# Side chains at the interface of a minibinder and a clostridial ACT protein

Our starting design is a 76-residue minibinder that lays a strand and a helix against its target, an amino acid-binding ACT protein from Clostridia. Every structure and binding effect described here is computed rather than measured.

The target: MFVKQLSVFIENREGRLEQVTEVLKEQDINILSLSMADTTEYGMLRMIVSDPDKAKAALREKGFSAMLTDVLAVKLEDQVGELHKMTHILCSQGLNIEYMYALASANRRAMIVKASDGETAARAVTDGGLVLYSNEEMCW

The starting design: SRALRELEEEAAREFRRLGARDEGLSPDDDEKNGVLFSISYAGGNFVVTLSAPRFSESMVRQFSRVLARAREIVAQ

This is the structural model for those sequences.
């Protein structure tokens, strides 16, 4: 029902992002989506990766502050307006979308969503006729 | 802002070009490329997002360059 998002807190300085991606490359971990939420001195790097548990361990071994966060991966591949439908469903349940970002590869599109109550959000979205990717399905 | 929008459009084209080159595809074949890029800005903060089938060294460096540029624009 949930997908594990890799979150890494990094300094906003030259080379830090590249160090993170190099660690993942050395571990043969694919990056599917990379999102940086920026502040003045530090940023939150949010990633969808092929092996989040392995990625977290490898990054922590290298001294990075890495964690896993449960998020929804809402399938949006086949319909215009599915994003509007998703936001309407969540709003009607009184849920706050803390953040969201797109993920795409060859034939797949998803919206990664962090909602204020993830379990209620997952149920609402699926009851509303939308499909969630599983963590296993995110290994594409 | 207008400057961030222009940066987003320019960066998106470059990421699509890099993705196509890295995969050996035509630069004009966005659907086969699987590359998505966006910048959002609200409340004085920005979020830069890139999704691609593969993150090459060139894409990572370009992403870092775009982040630096976005910071400059927001700082005025």
């Amino acid at each position: 029902m949930f997908v594990k998002q890799l979150s890494v807190f990094i300094e906003n300085r030259e080379g830090r992002l590249e160090q993170v991606t190099e660690v993942l490359k050395e571990q043969d971990i694919n990056i599917l989506s990379l999102s940086m939420a920026d502040t003045t001195e530090y940023g939150m790097l949010r990633m969808i990766v092929s092996d989040p548990d392995k990625a977290k361990a490898a990054l922590r071994e290298k001294g990075f502050s890495a964690m896993l966060t449960d998020v929804l991966a809402v399938k949006l591949e086949d319909q215009v307006g599915e994003l509007h439908k998703m936001t309407h469903i969540l709003c009607s349940q009184g849920l706050n979308i803390e953040y969201m970002y797109a993920l795409a590869s060859a034939n797949r599109r998803a919206m990664i969503v962090k909602a204020s109550d993830g379990e209620t959000a997952a149920r609402a979205v699926t009851d509303g006729g939308l499909v969630l990717y599983s963590n296993e399905e995110m290994c594409w | 802002s207008r400057a961030l929008r222009e940066l987003e459009e320019e960066a998106a084209r470059e990421f699509r070009r890099l993705g196509a080159r890295d995969e050996g595809l035509s630069p004009d074949d966005d659907e086969k490329n699987g590359v998505l890029f966006s910048i959002s800005y609200a409340g004085g903060n920005f979020v830069v997002t890139l999704s691609a089938p593969r993150f090459s060294e060139s894409m990572v460096r370009q992403f870092s360059r775009v982040l630096a540029r976005a910071r400059e624009i927001v700082a005025q």

The binder's second strand, from Phe46 to Ala52, pairs through backbone hydrogen bonds with the target strand running from Leu32 to Asp38. Beside it, the binder's second helix covers the target's hydrophobic Leu17, Leu34 and Met36, and reaches the acidic Glu18 and Asp38. Each trial modifies the best design so far, which we will call the baseline.

## The paired strand and the helix beside it

Trial 1 is F55I/F63Y, and in this variant the predicted interaction with the target is greatly strengthened. In the loop before the binder's second helix, Phe55 touches the target from Ile31 through Leu34, whereas the smaller isoleucine meets only Ile31 and Leu34. On the helix, Tyr63 keeps phenylalanine's contacts with target Leu17, Leu34 and Met36 and adds a hydrogen bond to the Met36 backbone. Binder Pro53 and Glu57 also pick up target Asn30 and Lys25, respectively. We cannot divide the credit here, and both changes go forward.

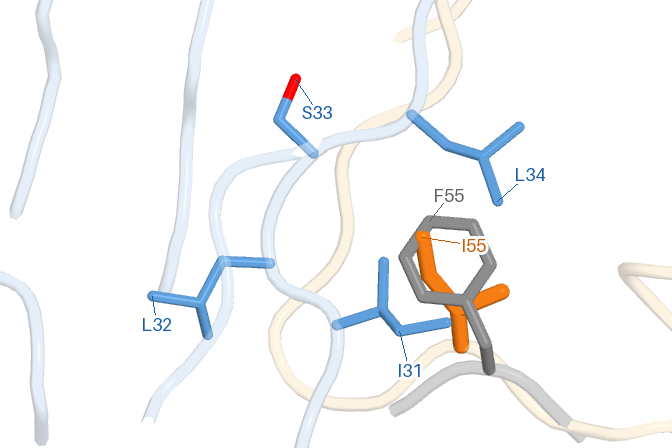
F55I beside target Ile31 to Leu34, with the old side chain gray, the new one orange and target residues blue. Dashes in these pictures mark polar contacts in a single prediction; some don't hold up in repeat predictions, and the text doesn't count them.

Trial 2 is V48M, and predicted binding improves. Valine and methionine make the same backbone hydrogen bond to target Met36, so the local contacts do not explain the gain. Farther away, binder Glu31 gains a backbone hydrogen bond to target Arg109, and binder Pro53 meets target Ser105. Met48 joins the baseline.

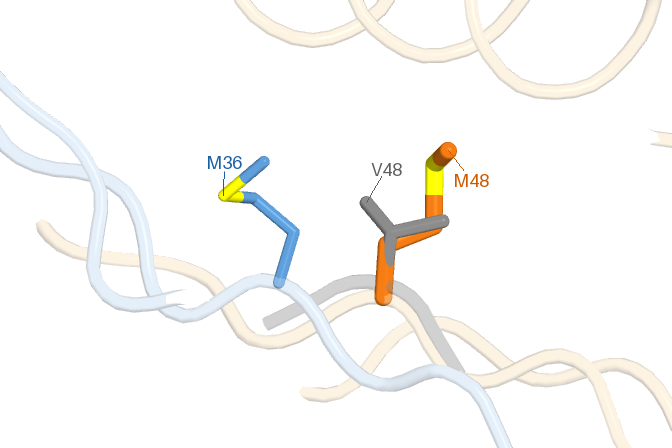
V48M with target Met36.

Swap in A52L/V60R for trial 3, and we get a weaker predicted binder. At the strand's end, Leu52 keeps the backbone bond to target Leu32 and adds one to Ala104. On the helix, Val60 nestles against target Leu17, Glu18 and Thr21, but arginine holds only Thr21, hydrogen bonding to its backbone. The binder's Glu31 bond also goes. A long, charged side chain may suit this spot poorly, though either change could be responsible.

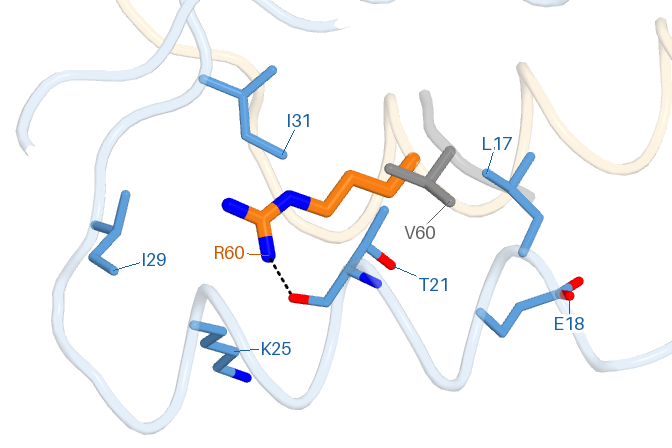
V60R near target Leu17, Glu18 and Thr21.

In trial 4, F46L, the modelled interaction is essentially preserved. Leucine, like phenylalanine, rests against target Asp38 and pairs with its backbone, so this strand position seems not to need a ring. The baseline stays as it is.

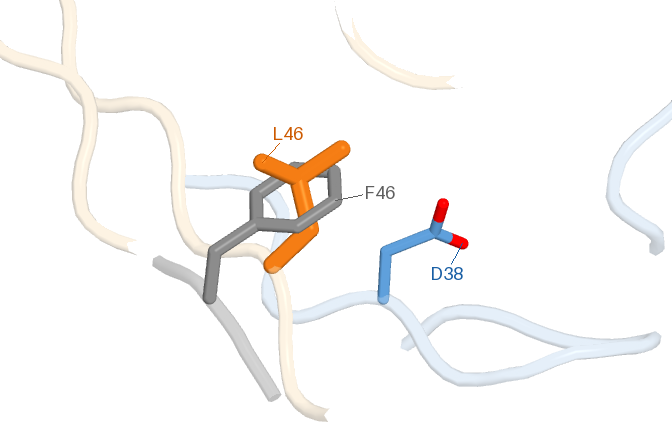
F46L with target Asp38.

Trial 5, A52G/Y63F, leaves predicted binding about unchanged. Gly52 bonds to the backbone of target Ala104 as well as Leu32, while binder Ser51 loses its bond to Leu32. Phe63 still covers the hydrophobic patch but cannot hydrogen bond to target Met36. The ring may therefore matter more than the hydroxyl, unless glycine is offsetting a loss. Neither change is kept.

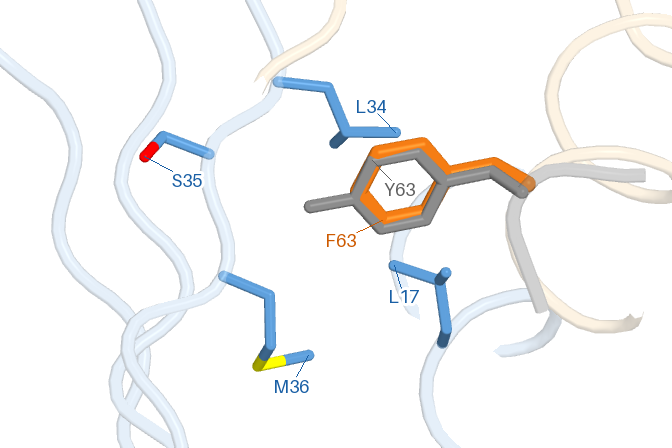
Y63F against target Leu17, Leu34 and Met36.

## The loops and the polar contacts

Swap in D29P/F46L for trial 6, and the design ends up a stronger binder in the prediction. Leu46 again preserves the contacts with target Asp38, and loop position 29 has no lasting target contact as either residue. Since F46L alone is neutral on this same baseline, the gain points to proline, by itself or together with leucine. Perhaps it stiffens the loop, but the contacts offer no explanation. We carry both forward.

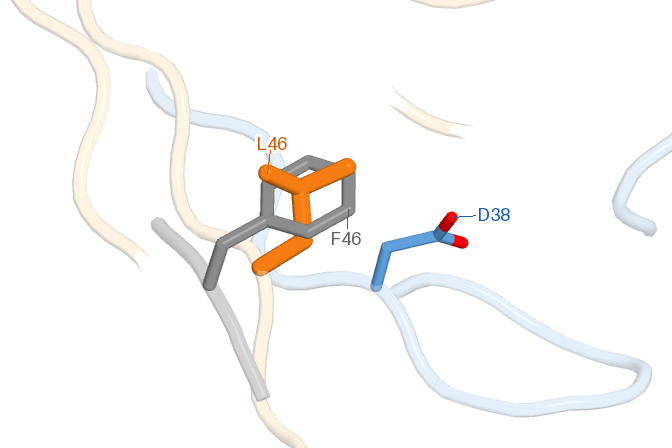
F46L beside target Asp38.

With K32Q in trial 7, the computed interaction is roughly preserved. The binder's Lys32 forms a salt bridge with target Asp78 and leans on Asn107, whereas glutamine only grazes Asn107 and its neighbours. That bridge appears dispensable, as exposed ones often are, but with no gain the lysine stays.

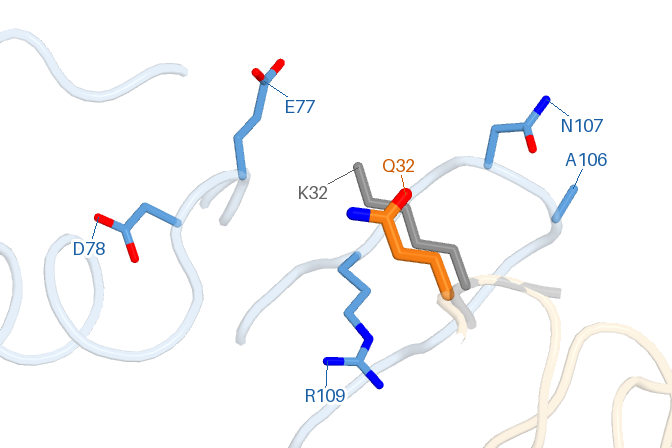
K32Q near target Asp78, Asn107 and Arg109.

Trial 8 is R54Y/R71Y, and predicted binding is severely impaired. In the baseline, the loop's Arg54 hardly reaches the target, while the helix's Arg71 hydrogen bonds to target Asn12 and forms a salt bridge with Asp38. Tyrosine cannot supply that charge, making position 71 the likelier cause. The variant cannot be placed reliably, so we have no new contacts to read.

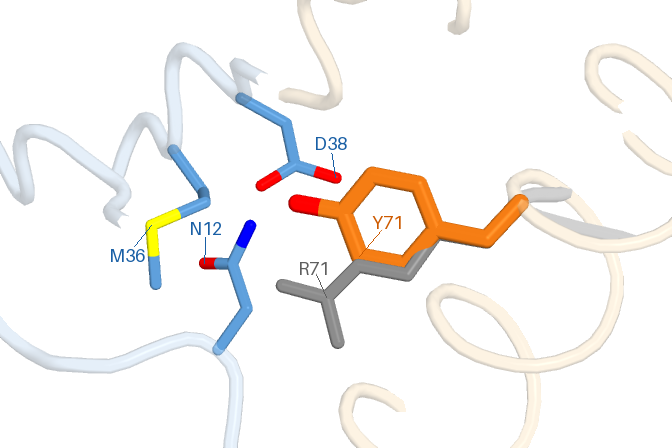
R71Y laid onto the earlier design's pose, near target Asn12, Met36 and Asp38.

Put in S64R for trial 9, and the design is expected to bind much like the baseline. On the binder's helix, serine's hydrogen bond to target Glu18 becomes a salt bridge, with arginine lying along the glutamate. Either polar partner seems acceptable, and we keep serine.

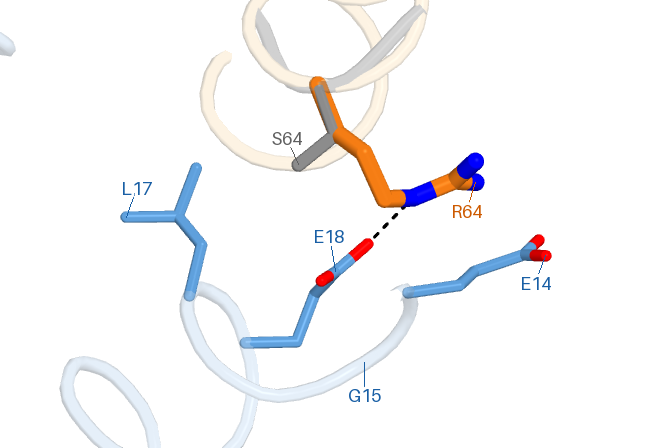
S64R near target Leu17 and Glu18.

In trial 10, E57R/R71E, the predicted interaction is greatly weakened. Both helix changes reverse a charge in a salt bridge: Glu57 pairs with target Lys25, and Arg71 with target Asp38. The binder now takes a different pose, with Glu71 finding target Arg109 and Arg57 just brushing Thr87, His88 and Cys91. Repulsion at the original site is a plausible reason.

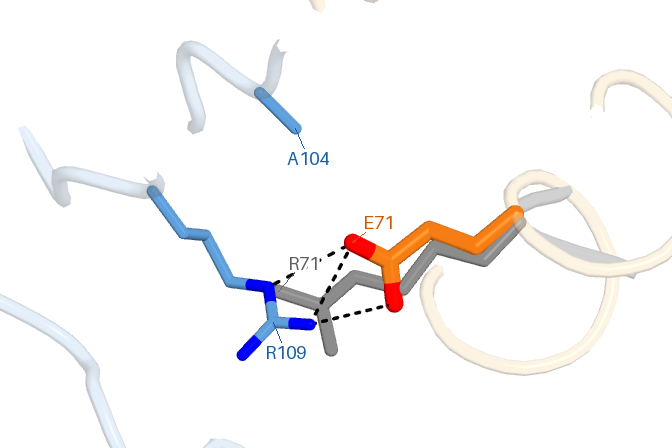
R71E near target Ala104 and Arg109, with the old binder laid onto the new pose.

## The hydrophobic patch and the strand edge

Trial 11, N45L/Y63H, is sharply impaired in predicted binding. On the strand, Leu45 lies against target Ala37 and Asp38, where asparagine makes little contact. His63 retains target Leu17 and Leu34 but loses both the packing and the hydrogen bond at Met36. Phenylalanine lacks that bond too and is tolerated in trial 5, so lost hydrophobic coverage is the more likely problem, although Leu45 may contribute.

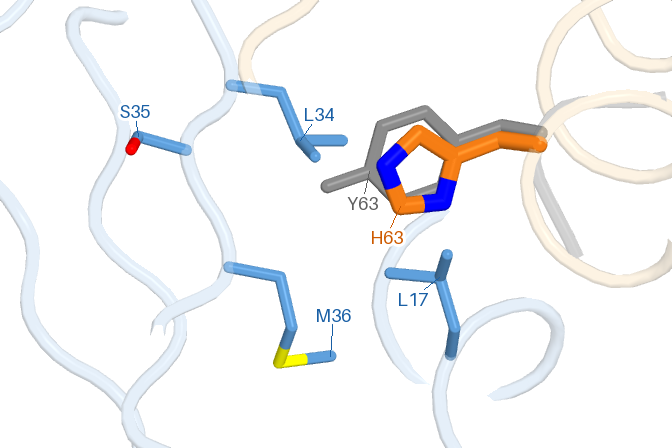
Y63H beside target Leu17, Leu34 and Met36.

Swap in L46N/L50M for trial 12, and the prediction is a weaker binder. Both strand positions keep their backbone bonds, to target Asp38 and Leu34 respectively, but Asn46 no longer rests against Asp38, and binder Glu31 loses target Arg109. Position 46 may prefer a hydrophobic side chain, though we cannot separate that from the methionine's effect.

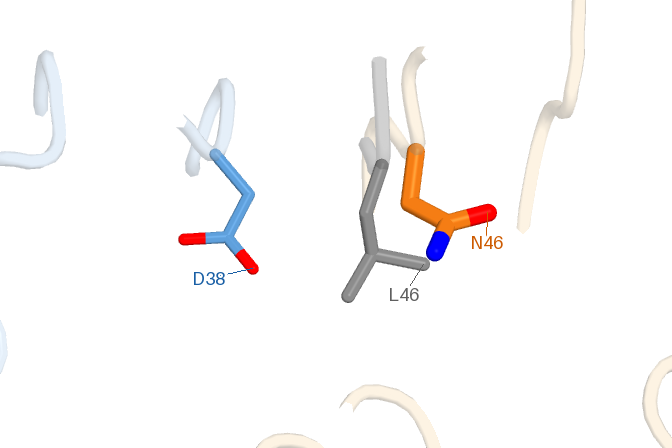
L46N with target Asp38.

In trial 13, S51L/L67M, the modelled interaction is much weakened. The strand's small Ser51 hydrogen bonds to the backbone of target Leu32 and Ala104. Leucine touches target Ser33 and Ala102 through Ala104 but forfeits those bonds, and binder Pro53 loses its bond to target Asn30. On the helix, Met67 meets target Met36 just as leucine does, so suspicion falls mainly on the missing hydroxyl.

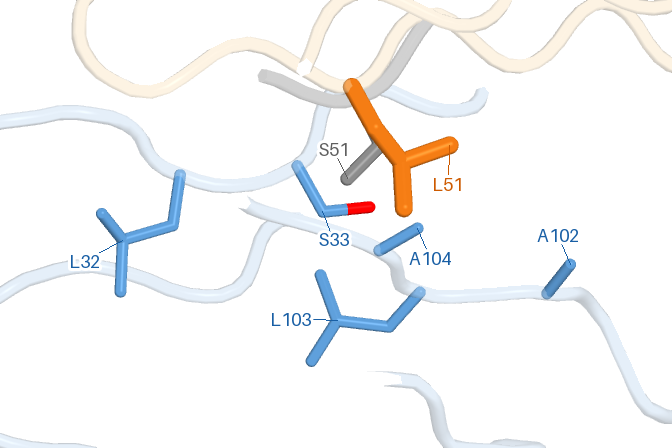
S51L among target Leu32, Ser33 and Ala102 to Ala104.

Trial 14 is I55F/R61A, and computed binding is heavily impaired. The helix gives up only Arg61's glancing contact with target Glu18. In the loop, phenylalanine reaches beyond target Ile31 to Ser33 and Leu34, yet binder Pro53 and Glu57 lose the very contacts they gain in trial 1. That symmetry suggests isoleucine lets the loop and helix seat better, although neither trial isolates it.

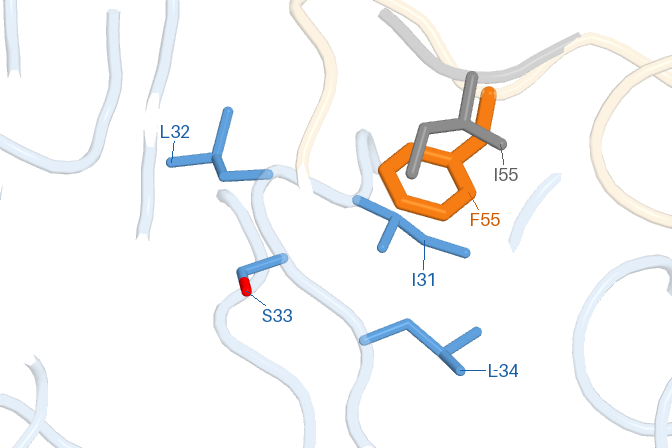
I55F beside target Ile31 to Leu34.

Bring in L50I/S51Y for trial 15, and the design is expected to bind more weakly. Ile50 keeps the backbone bond to target Leu34 and now presses against that residue too. Tyr51 reaches as far as target Trp140 but loses serine's bonds to Leu32 and Ala104. Its hydroxyl presumably sits too far out to replace serine's.

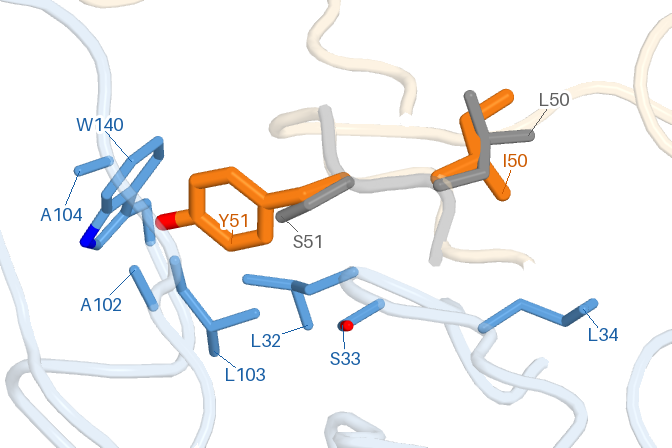
L50I/S51Y near target Leu32, Leu34, Leu103 and Trp140.

In trial 16, T49Y/L50I, the predicted interaction is weakened. Binder Thr49 hydrogen bonds to target Ser35 and touches Tyr101. Tyrosine still touches both and adds Ser33, but bonds to the target's Ala102 backbone instead, while binder Ser51 slips off target Leu103. Ile50 again adds contact with Leu34. Because it appears in both this variant and the previous one, we cannot simply blame the tyrosines.

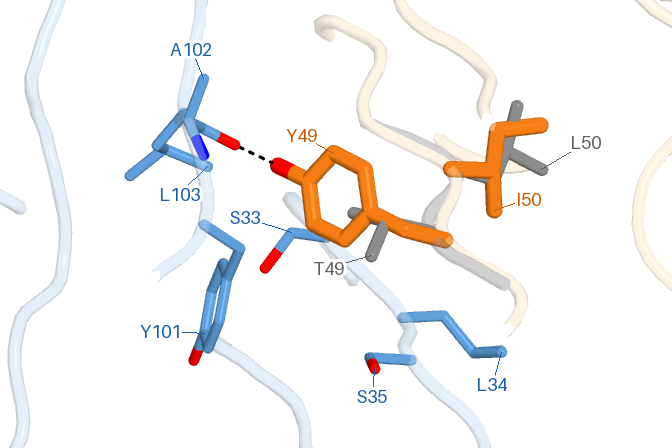
T49Y/L50I near target Leu34, Ser35, Tyr101 and Ala102.

## The far end of the helix

Trial 17, L50D/R71Q, is severely impaired in predicted binding, and no trustworthy pose emerges. Aspartate puts a charge on the binder's strand opposite the target's hydrophobic Leu34, while glutamine removes the charge that pairs with target Asp38. Either could account for the loss.

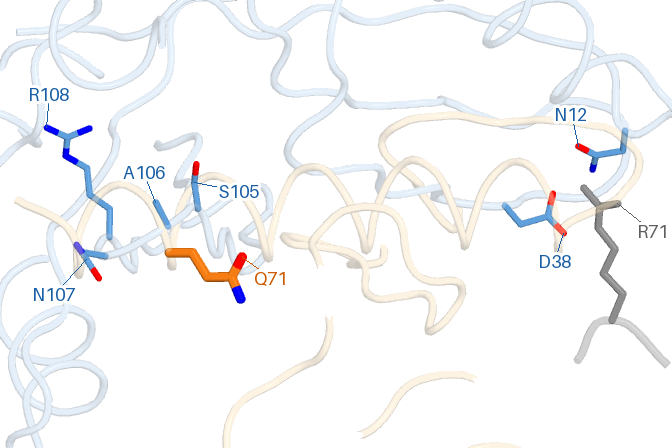
R71Q laid onto the earlier design's pose, near target Asn12 and Asp38.

Swap in K32R/R71A for trial 18, and we end up with a far weaker predicted binder. In the loop, Arg32 loses the bridge to target Asp78 and only skims Ala106 and Asn107. Ala71 gives up target Asn12 and Asp38 and holds nothing in their place. Since losing the Asp78 bridge costs little in trial 7, the removal of Arg71 is the probable cause.

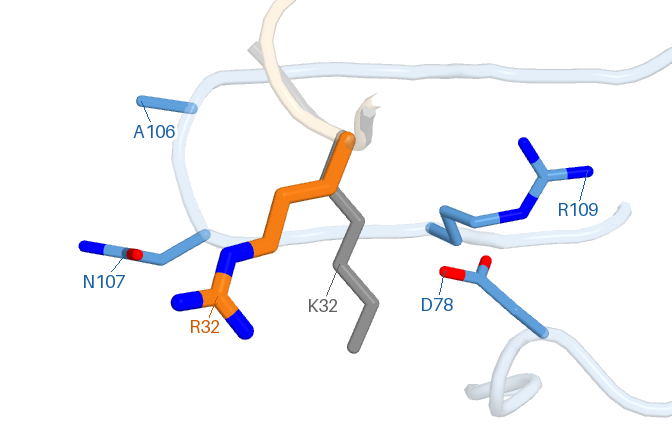
K32R near target Asp78, Ala106 and Asn107.

## The interface as a whole

The best design overall is the one from trial 6. It carries D29P/F46L/V48M/F55I/F63Y and is predicted to bind far better than the start, with a confidently modelled interface.

Its sequence: SRALRELEEEAAREFRRLGARDEGLSPDPDEKNGVLFSISYAGGNLVMTLSAPRISESMVRQYSRVLARAREIVAQ

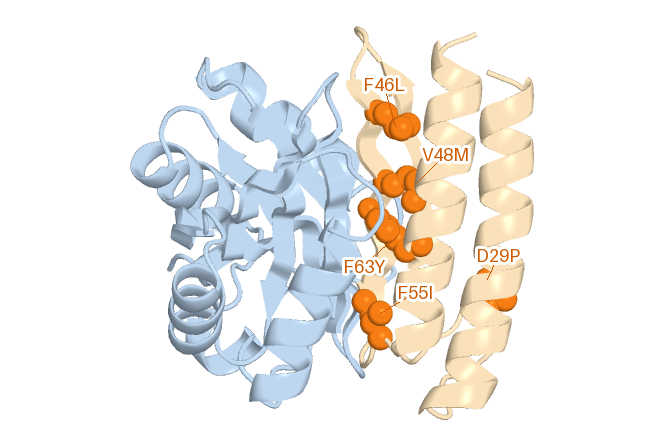
The final complex, with the target pale blue, the binder pale orange and side chains that differ from the start as orange spheres.

So what does this target want? The predictions favor a binder strand paired with target Leu32 to Asp38, with hydrophobic side chains at 46, 48 and 50, and the small hydroxyl-bearing Thr49 and Ser51 for hydrogen bonds. In the binder's loops, they lean toward isoleucine at 55 and proline at 29. On its helix, they favor a compact Val60, tyrosine or phenylalanine at 63 over the hydrophobic patch, Glu57 facing target Lys25, and Arg71 facing target Asn12 and Asp38. Binder positions 32 and 64 allow some polar variation.

The predictions argue against bulk at 51, histidine at 63, a charge at 50 or 60 and, most consistently, replacing Arg71. Each of those warnings is an inference from paired changes. Together they suggest that preserving hydrogen bonds and matched charges serves a binder better here than simply touching more of the target.